Q: An asparagine on a helix of the target, a bacterial DUF4325 domain-containing protein, is held through both its side chain and its backbone by the starting nanobody. How does that nanobody respond to mutation?

Target: MNKKPEIIINIYDYAGSFAENKDVARTIREKYLFPALKEGKHVILDYSKVDSTTQSFTHALISSAIKNFKEDFFNIVSFKSCTETVRDIIGIVTEYMQKHI

Starting binder: EVQLVESGGGLVEAGGSLRLSCVASGLTFSSYSMAWFRQVPGQEREFVSHINRDGTFPYYADSVKGRFTISRDNAKNAMYLQMNELKPDDTAVYYCAALRALRPITDSPRSFDFWGQGTQVTVSS

Co-folded model of the target and the binder:
Amino acid sequence: MNKKPEIIINIYDYAGSFAENKDVARTIREKYLFPALKEGKHVILDYSKVDSTTQSFTHALISSAIKNFKEDFFNIVSFKSCTETVRDIIGIVTEYMQKHI
Amino acid sequence: EVQLVESGGGLVEAGGSLRLSCVASGLTFSSYSMAWFRQVPGQEREFVSHINRDGTFPYYADSVKGRFTISRDNAKNAMYLQMNELKPDDTAVYYCAALRALRPITDSPRSFDFWGQGTQVTVSS
């Protein structure tokens, strides 16, 4: 078993309880998500204390990663502690990206 | 027809160990991420552990981290949960669950497409 290192990205620490700011999402993507994925790390996107989000935030955060990593994104990125609202939005964005890749 | 069948449950003293198995049929097992959930009567299903398609990314609920180990053997269409240092609070029905490929991996039971019938684990003090 060749377990890869993992990183935990705490969304609340950057975006607060309502994760909507696209510039914050871009910062998380560029400083933490993409570097981790390019290094072959497994990523946990931790949504603890995040009550809701928007499609625009979620798109800014993950859509380019899905485009670049394709099937591997869904094998090495996980979403922890999502509310139903957050999970539904992640689902919408990921389904849209799969239709347009 | 997809079937997930759990086995290995039973009665064990606190501090003991059990190994659960989940054998899958009717699907291309290596295309699914897999999880264990547990349920106490009157409560919602609780996330225990998840493992990605090739077994390289196991992760755990905080309550079981360090005590439980999830694994899978894609050649045998099987997933396992090694449970060590069992506590009375681990008493529950344990369920195996499967998530289709290209779906976001989550710790929510509502994200999973297929479920087993469950196996009872009872930890006595």

A: All structures and binding effects here come from computation, not measurement. The binder's CDR2 meets that asparagine, target Asn75, and the strands carrying His42, Ile44 and Ser78. Its CDR3 runs along target Phe79 and reaches the nearby helices. Numbering is sequential along each chain, not by an antibody scheme. Each step mutates the binder and is compared with the reference, the best design so far.

Q: What affinity change is expected from Phe57→Pro with Tyr59→Phe?

A: A predicted decrease. In CDR2, Phe57 rests against target His42, Ile44 and Ile76, whereas proline reaches only Lys4. Phe59 adds target Ile44 and Lys80 to its Ser78 contact, but binder Asn52 and Arg53 loosen their hold on Asn75. Losing the ring at 57 plausibly outweighs the gains.

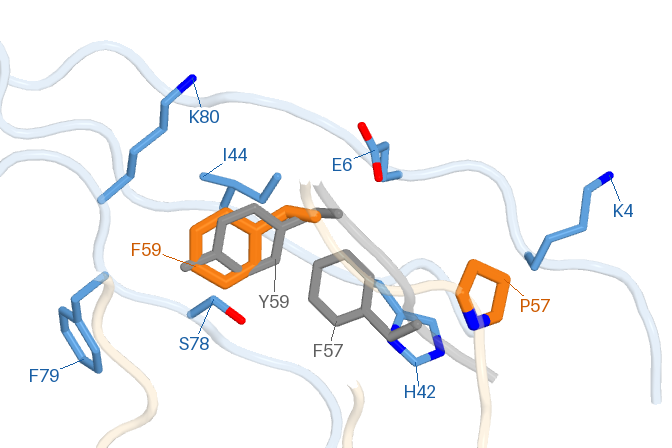
Phe57→Pro and Tyr59→Phe near target His42, Ile44 and Lys80, with old side chains gray, new ones orange and target residues blue. The close-ups each come from a single predicted structure, whose polar contacts are dashed; the text goes by what most predictions agree on, which may be fewer bonds.

Q: Phe57→Ile with Pro58→Tyr binds about as well as the reference. True or false?

A: False; it is predicted to bind worse. Ile57 keeps target His42 and Ile76 but trades Ile44 for Lys4, while Tyr58 meets Lys3 as proline does. Binder Arg53 lets go of Asn75, suggesting that CDR2 shifts unfavorably.

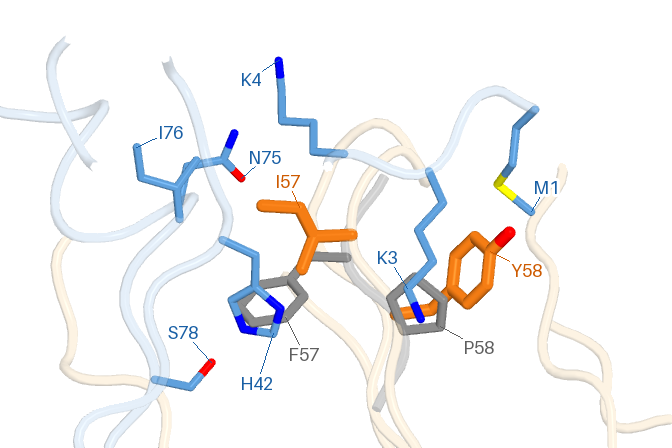
Phe57→Ile and Pro58→Tyr near target Lys3, Lys4, His42 and Ile76.

Q: Does Ser111→Lys affect binding?

A: It seems to: predicted binding weakens sharply. This CDR3 serine only grazes target Arg87, and lysine grazes Arg87 and Asp88. Crowding or charge repulsion may contribute, but such faint contacts don't explain so large a loss.

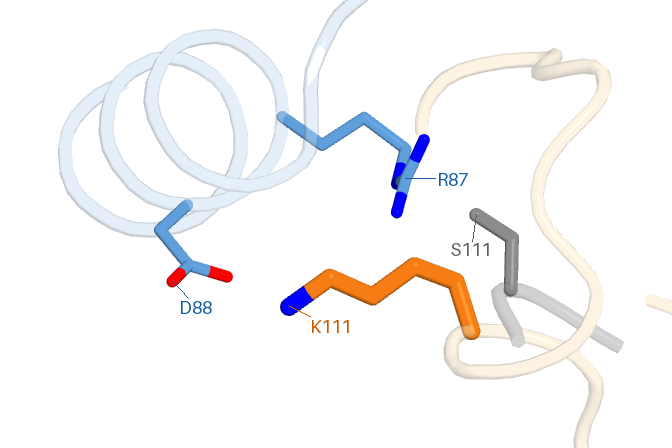
Ser111→Lys beside target Arg87 and Asp88.

Q: Does Asp107→Asn with Arg110→Asp gain or lose affinity?

A: It loses predicted affinity. Asn107 keeps the contact with target Lys80 and the hydrogen bond to Ser81's backbone, but has no negative charge to complement the lysine. Position 110 swaps a salt bridge with target Glu84 for one with Arg87. Either CDR3 charge change could be responsible.

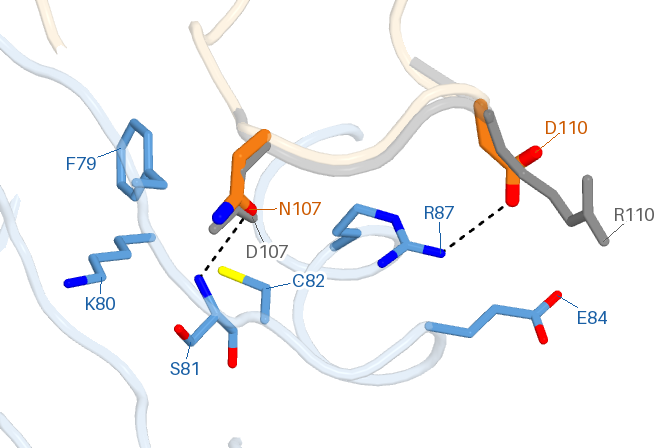
Asp107→Asn and Arg110→Asp near target Lys80, Ser81, Glu84 and Arg87.

Q: What is expected of Thr56→Leu with Ser108→Asp?

A: Lower predicted affinity. Asp108 turns serine's hydrogen bond with target Arg87 into a salt bridge. However, Leu56 gives up the backbone hydrogen bond to His42 and merely brushes Asn2, while binder Phe57 slips off Ile44. The new charge pair apparently cannot offset the disturbance in CDR2.

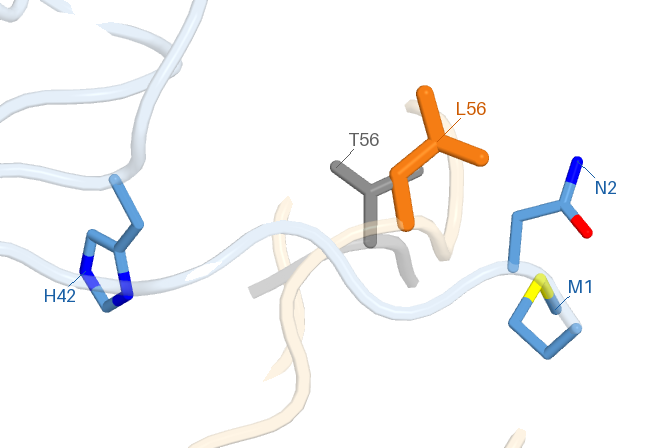
Thr56→Leu near target Asn2 and His42.

Q: Leu102→Arg leaves binding about the same. True or false?

A: False; the variant is predicted to bind better and becomes the reference. This CDR3 arginine preserves leucine's packing against target Glu71 and Phe74 and its backbone hydrogen bond to Gln98, then adds a side-chain bond to Gln98. Its long stem and charged tip probably suit a patch that is both aromatic and polar.

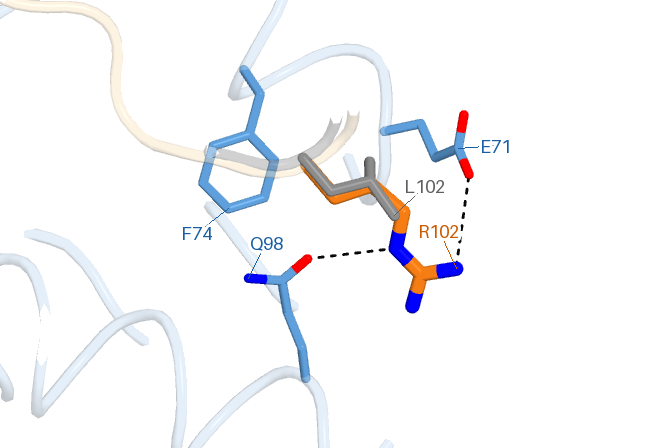
Leu102→Arg among target Glu71, Phe74 and Gln98.

Q: Does Arg102→Phe with Ile105→Pro make a difference?

A: Apparently: modelled binding weakens greatly. Phe102 loses target Phe74 and the side-chain bond to Gln98. Pro105 still meets Ser78 and pairs backbones with Phe79, but proline has no amide hydrogen and may constrain CDR3 along that strand. The two effects cannot be separated.

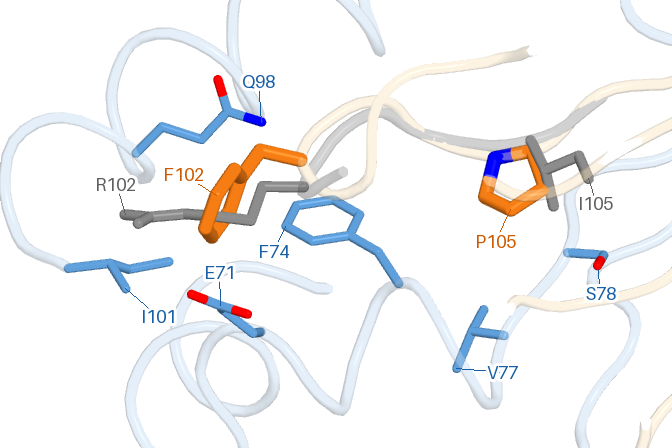
Arg102→Phe and Ile105→Pro near target Glu71, Phe74, Ser78 and Gln98.

Q: Is affinity gained or lost with Phe57→Glu?

A: Lost, by a large predicted margin. The reference's ring lies against target His42 and Ile76, while the glutamate variant has no reliable modelled placement. A charge is probably a poor substitute on this largely nonpolar patch.

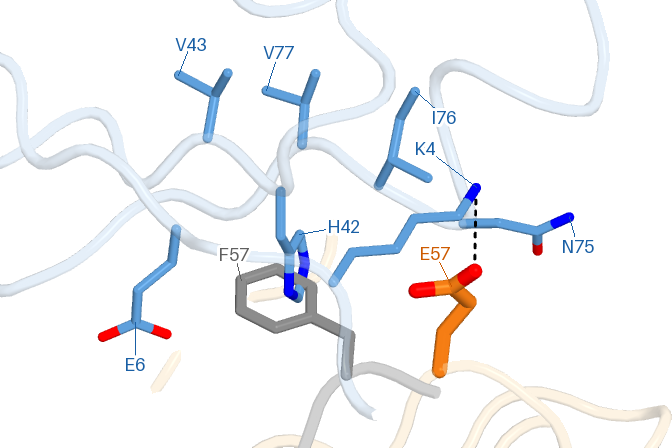
Phe57→Glu near target His42, Val43 and Ile76.

Q: What change is expected from Ser33→Ala with Tyr59→Phe?

A: An increase in predicted affinity, so both mutations enter the reference. Position 33, in CDR1, makes no lasting target contact either way. Without its hydroxyl, the ring at 59 keeps target Ile44 and adds Lys80. Binder Asn52 and Asp54 gain hydrogen bonds to Asn75 as Arg53 loses one. Phe59 may fit better, though Ala33 could help indirectly.

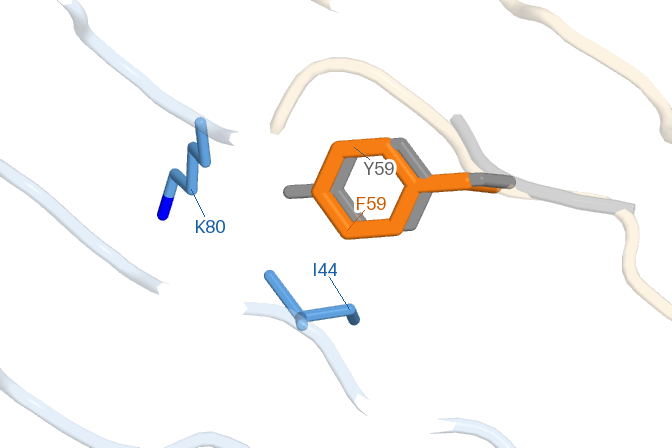
Tyr59→Phe beside target Ile44 and Lys80.

Q: Ile105→Val with Ser111→Leu matches the reference. True or false?

A: False; predicted binding is worse. Val105 retains the target Ser78 contact and Phe79 backbone pairing, and Leu111 now rests on Arg87. The contacts don't explain the decline, though both larger replacements at 111 accompany losses.

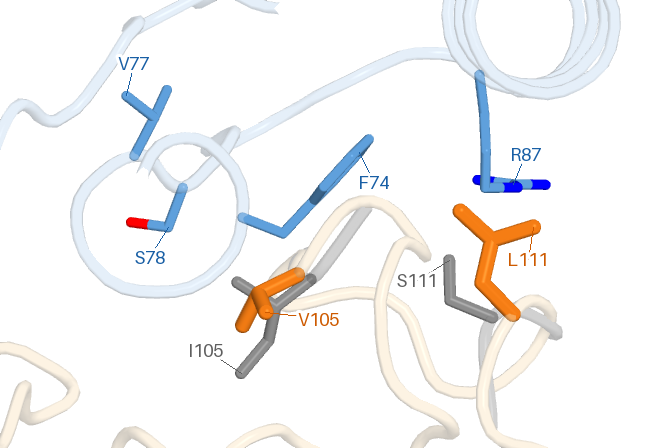
Ile105→Val and Ser111→Leu near target Ser78 and Arg87.

Q: Does Thr56→Tyr with Arg103→Met alter binding?

A: It seems to weaken it in the prediction. Tyr56 loses the backbone hydrogen bond to target His42 and only skims Lys3. In CDR3, Met103 forfeits arginine's salt bridge with target Glu95 and hardly reaches Phe74. Each trades a polar interaction for very little.

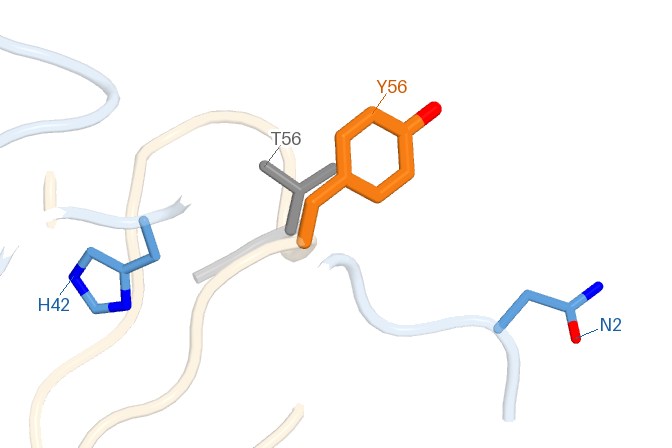
Thr56→Tyr near target Asn2 and His42.

Q: Does Arg102→Leu with Ile105→Phe gain or lose affinity?

A: It loses a great deal of predicted affinity. Leu102 undoes the earlier gain, dropping the side-chain bond to target Gln98, and binder Arg103 loses its bridge to Glu95. Phe105 keeps isoleucine's contacts without adding any, so its bulk may be a further burden.

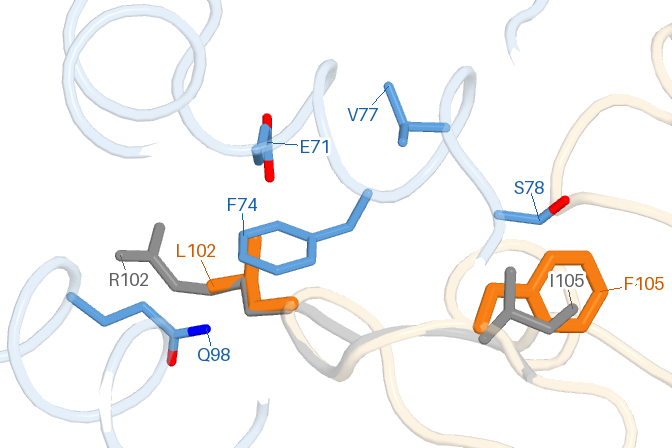
Arg102→Leu and Ile105→Phe near target Glu71, Phe74, Ser78 and Gln98.

Q: What is the expected change for Ile105→Leu with Asp107→Glu?

A: Predicted affinity increases, and both are carried forward. Leu105 still meets target Ser78 and Phe79's backbone, and Glu107 still meets Lys80 and Ser81's backbone. Binder Thr56 even loses its backbone bond to His42. Leucine's shape or glutamate's reach may fit better, but the contacts don't show why.

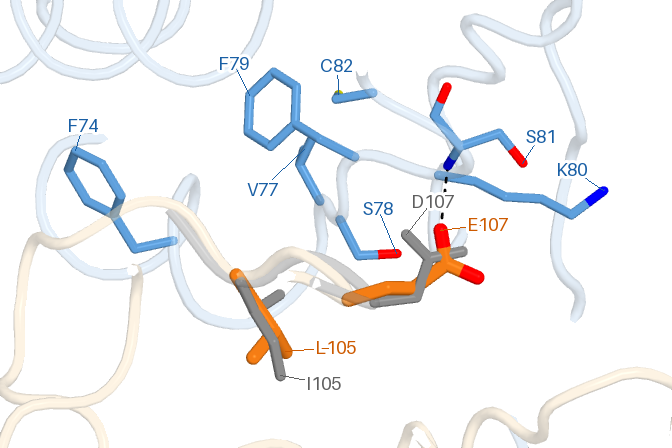
Ile105→Leu and Asp107→Glu along target Ser78, Phe79, Lys80 and Ser81.

Q: Asn52→Arg with Glu107→Asp binds about like the reference. True or false?

A: False; it is predicted to bind far worse. Arg52 reaches target His42 and Ser78 but loses the hydrogen bond to Asn75's side chain. Neighboring binder Arg53 loses its bridge to Asp72 and its backbone bond to Asn75. Asp107 keeps glutamate's contacts and adds backbone pairing with Phe79, so suspicion falls mainly on the bulky arginine.

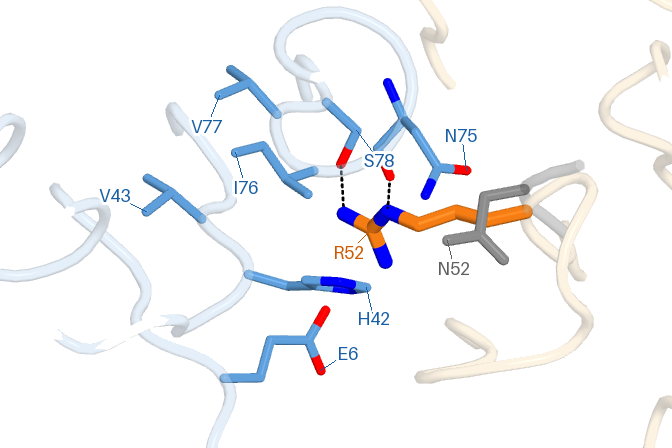
Asn52→Arg near target His42, Asn75 and Ser78.

Q: Does Asn52→Leu with Arg102→Asn affect binding?

A: Evidently: computed binding falls steeply. The variant cannot be placed with confidence, so its contacts are unknown. Leucine's side chain cannot hydrogen-bond to target Asn75, and asparagine lacks the charge for the salt bridge that Arg102 makes with Glu71 in the reference.

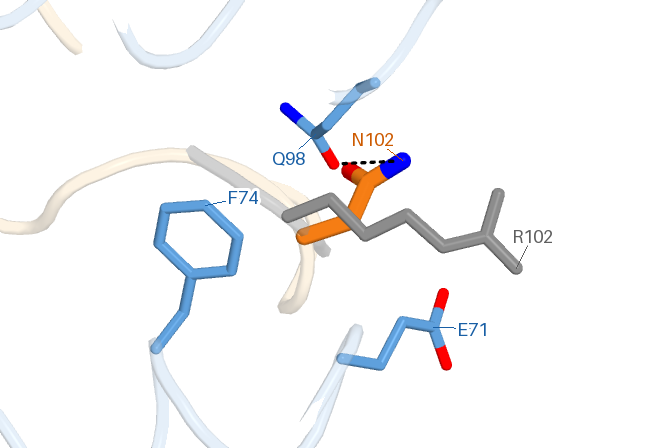
Arg102→Asn near target Glu71, Phe74 and Gln98.

Q: Does Asn52→Gln gain or lose affinity?

A: It loses heavily in the prediction. Glutamine bonds to the backbone of target Phe74 and Asn75 but misses Asn75's side chain. Binder Arg53 again loses its Asp72 bridge and Asn75 backbone bond, and Thr56 its bond to His42. One extra methylene does this alone, suggesting that length matters here as well as chemistry.

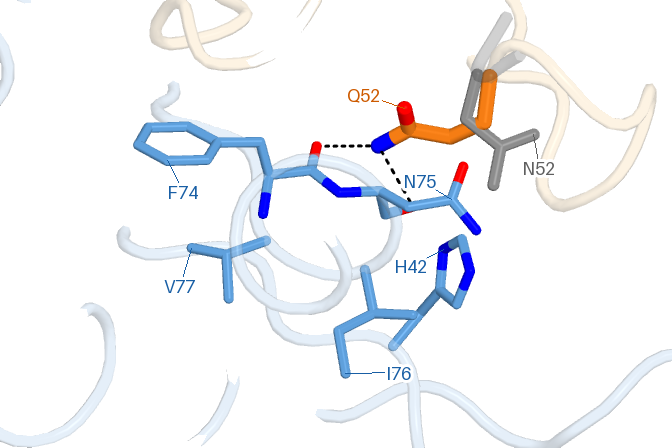
Asn52→Gln beside target Phe74 and Asn75.

Q: What is expected from Asn52→Glu with Leu105→Met?

A: A large predicted decrease. No dependable binding arrangement emerges. Glutamate is as long as glutamine and cannot donate asparagine's hydrogen bond to target Asn75's backbone. That could suffice, leaving the effect of Met105 near Ser78 unknown.

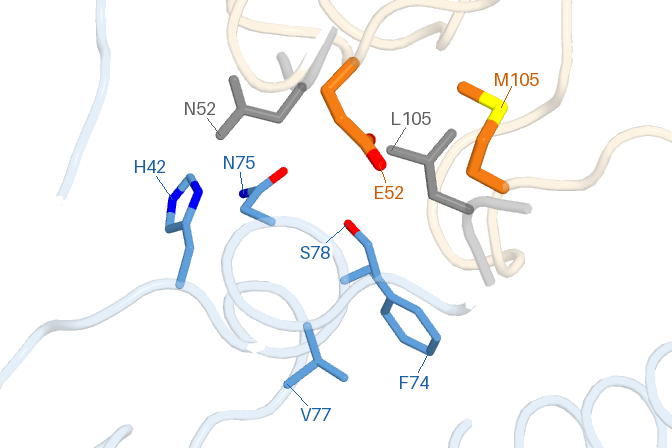
Asn52→Glu and Leu105→Met near target Asn75 and Ser78.

Q: Ala101→Asn with Pro104→Leu binds about as well as the reference. True or false?

A: False; modelled binding is worse. In CDR3, Asn101 only brushes target Glu71, as alanine does. Leu104 keeps proline's contacts with target Phe79, Ile90 and Thr94 and adds Phe74, yet binder Asn52 and Asp54 lose hydrogen bonds to Asn75. Proline's rigidity may matter more than extra packing, though the pair leaves that uncertain.

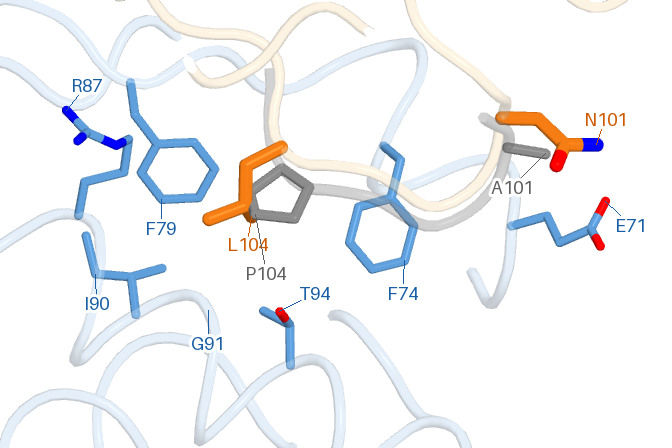
Ala101→Asn and Pro104→Leu near target Glu71, Phe74, Phe79, Ile90 and Thr94.

Q: Which design is best overall?

A: The one carrying Ser33→Ala, Tyr59→Phe, Leu102→Arg, Ile105→Leu and Asp107→Glu. It is predicted to bind far better than the start, with a confidently modelled interface.

Final binder: EVQLVESGGGLVEAGGSLRLSCVASGLTFSSYAMAWFRQVPGQEREFVSHINRDGTFPFYADSVKGRFTISRDNAKNAMYLQMNELKPDDTAVYYCAALRARRPLTESPRSFDFWGQGTQVTVSS

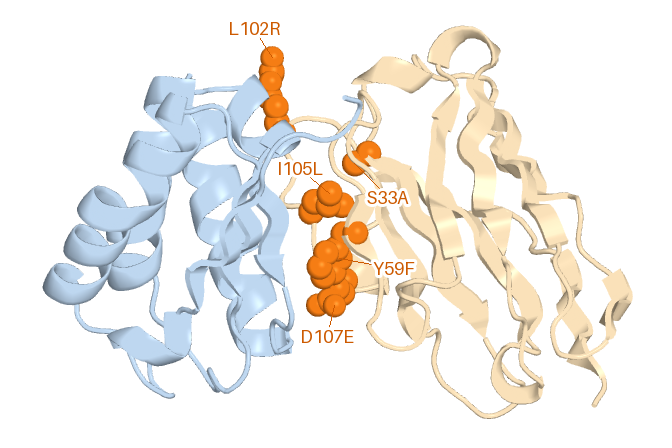
The whole final complex, with the target pale blue, the binder pale orange and side chains that differ from the start as orange spheres.

Q: What does this target want from a binder?

A: In CDR2, the predictions favor asparagine at 52, sized to bond with both the backbone and side chain of target Asn75, supported by binder Arg53 and Asp54. They favor threonine at 56 beside target His42, and phenylalanines at 57 and 59 over the patch formed by His42, Ile44, Ile76 and Lys80.

In CDR3, they favor arginine at 102 against target Glu71, Phe74 and Gln98, proline at 104 against Phe79, Ile90 and Thr94, and leucine at 105, whose backbone pairs with Phe79. Complementary charges line the edges: binder Arg103 with target Glu95, Glu107 near Lys80, and Arg110 with Glu84. Support is clearest at 52, 57 and 102, where single mutations isolate an effect.

The predictions argue against longer or nonpolar residues at 52, losing the ring at 57, and bulk at 56 or 111. They also caution against adding a contact at the expense of the hydrogen bonds around target Asn75.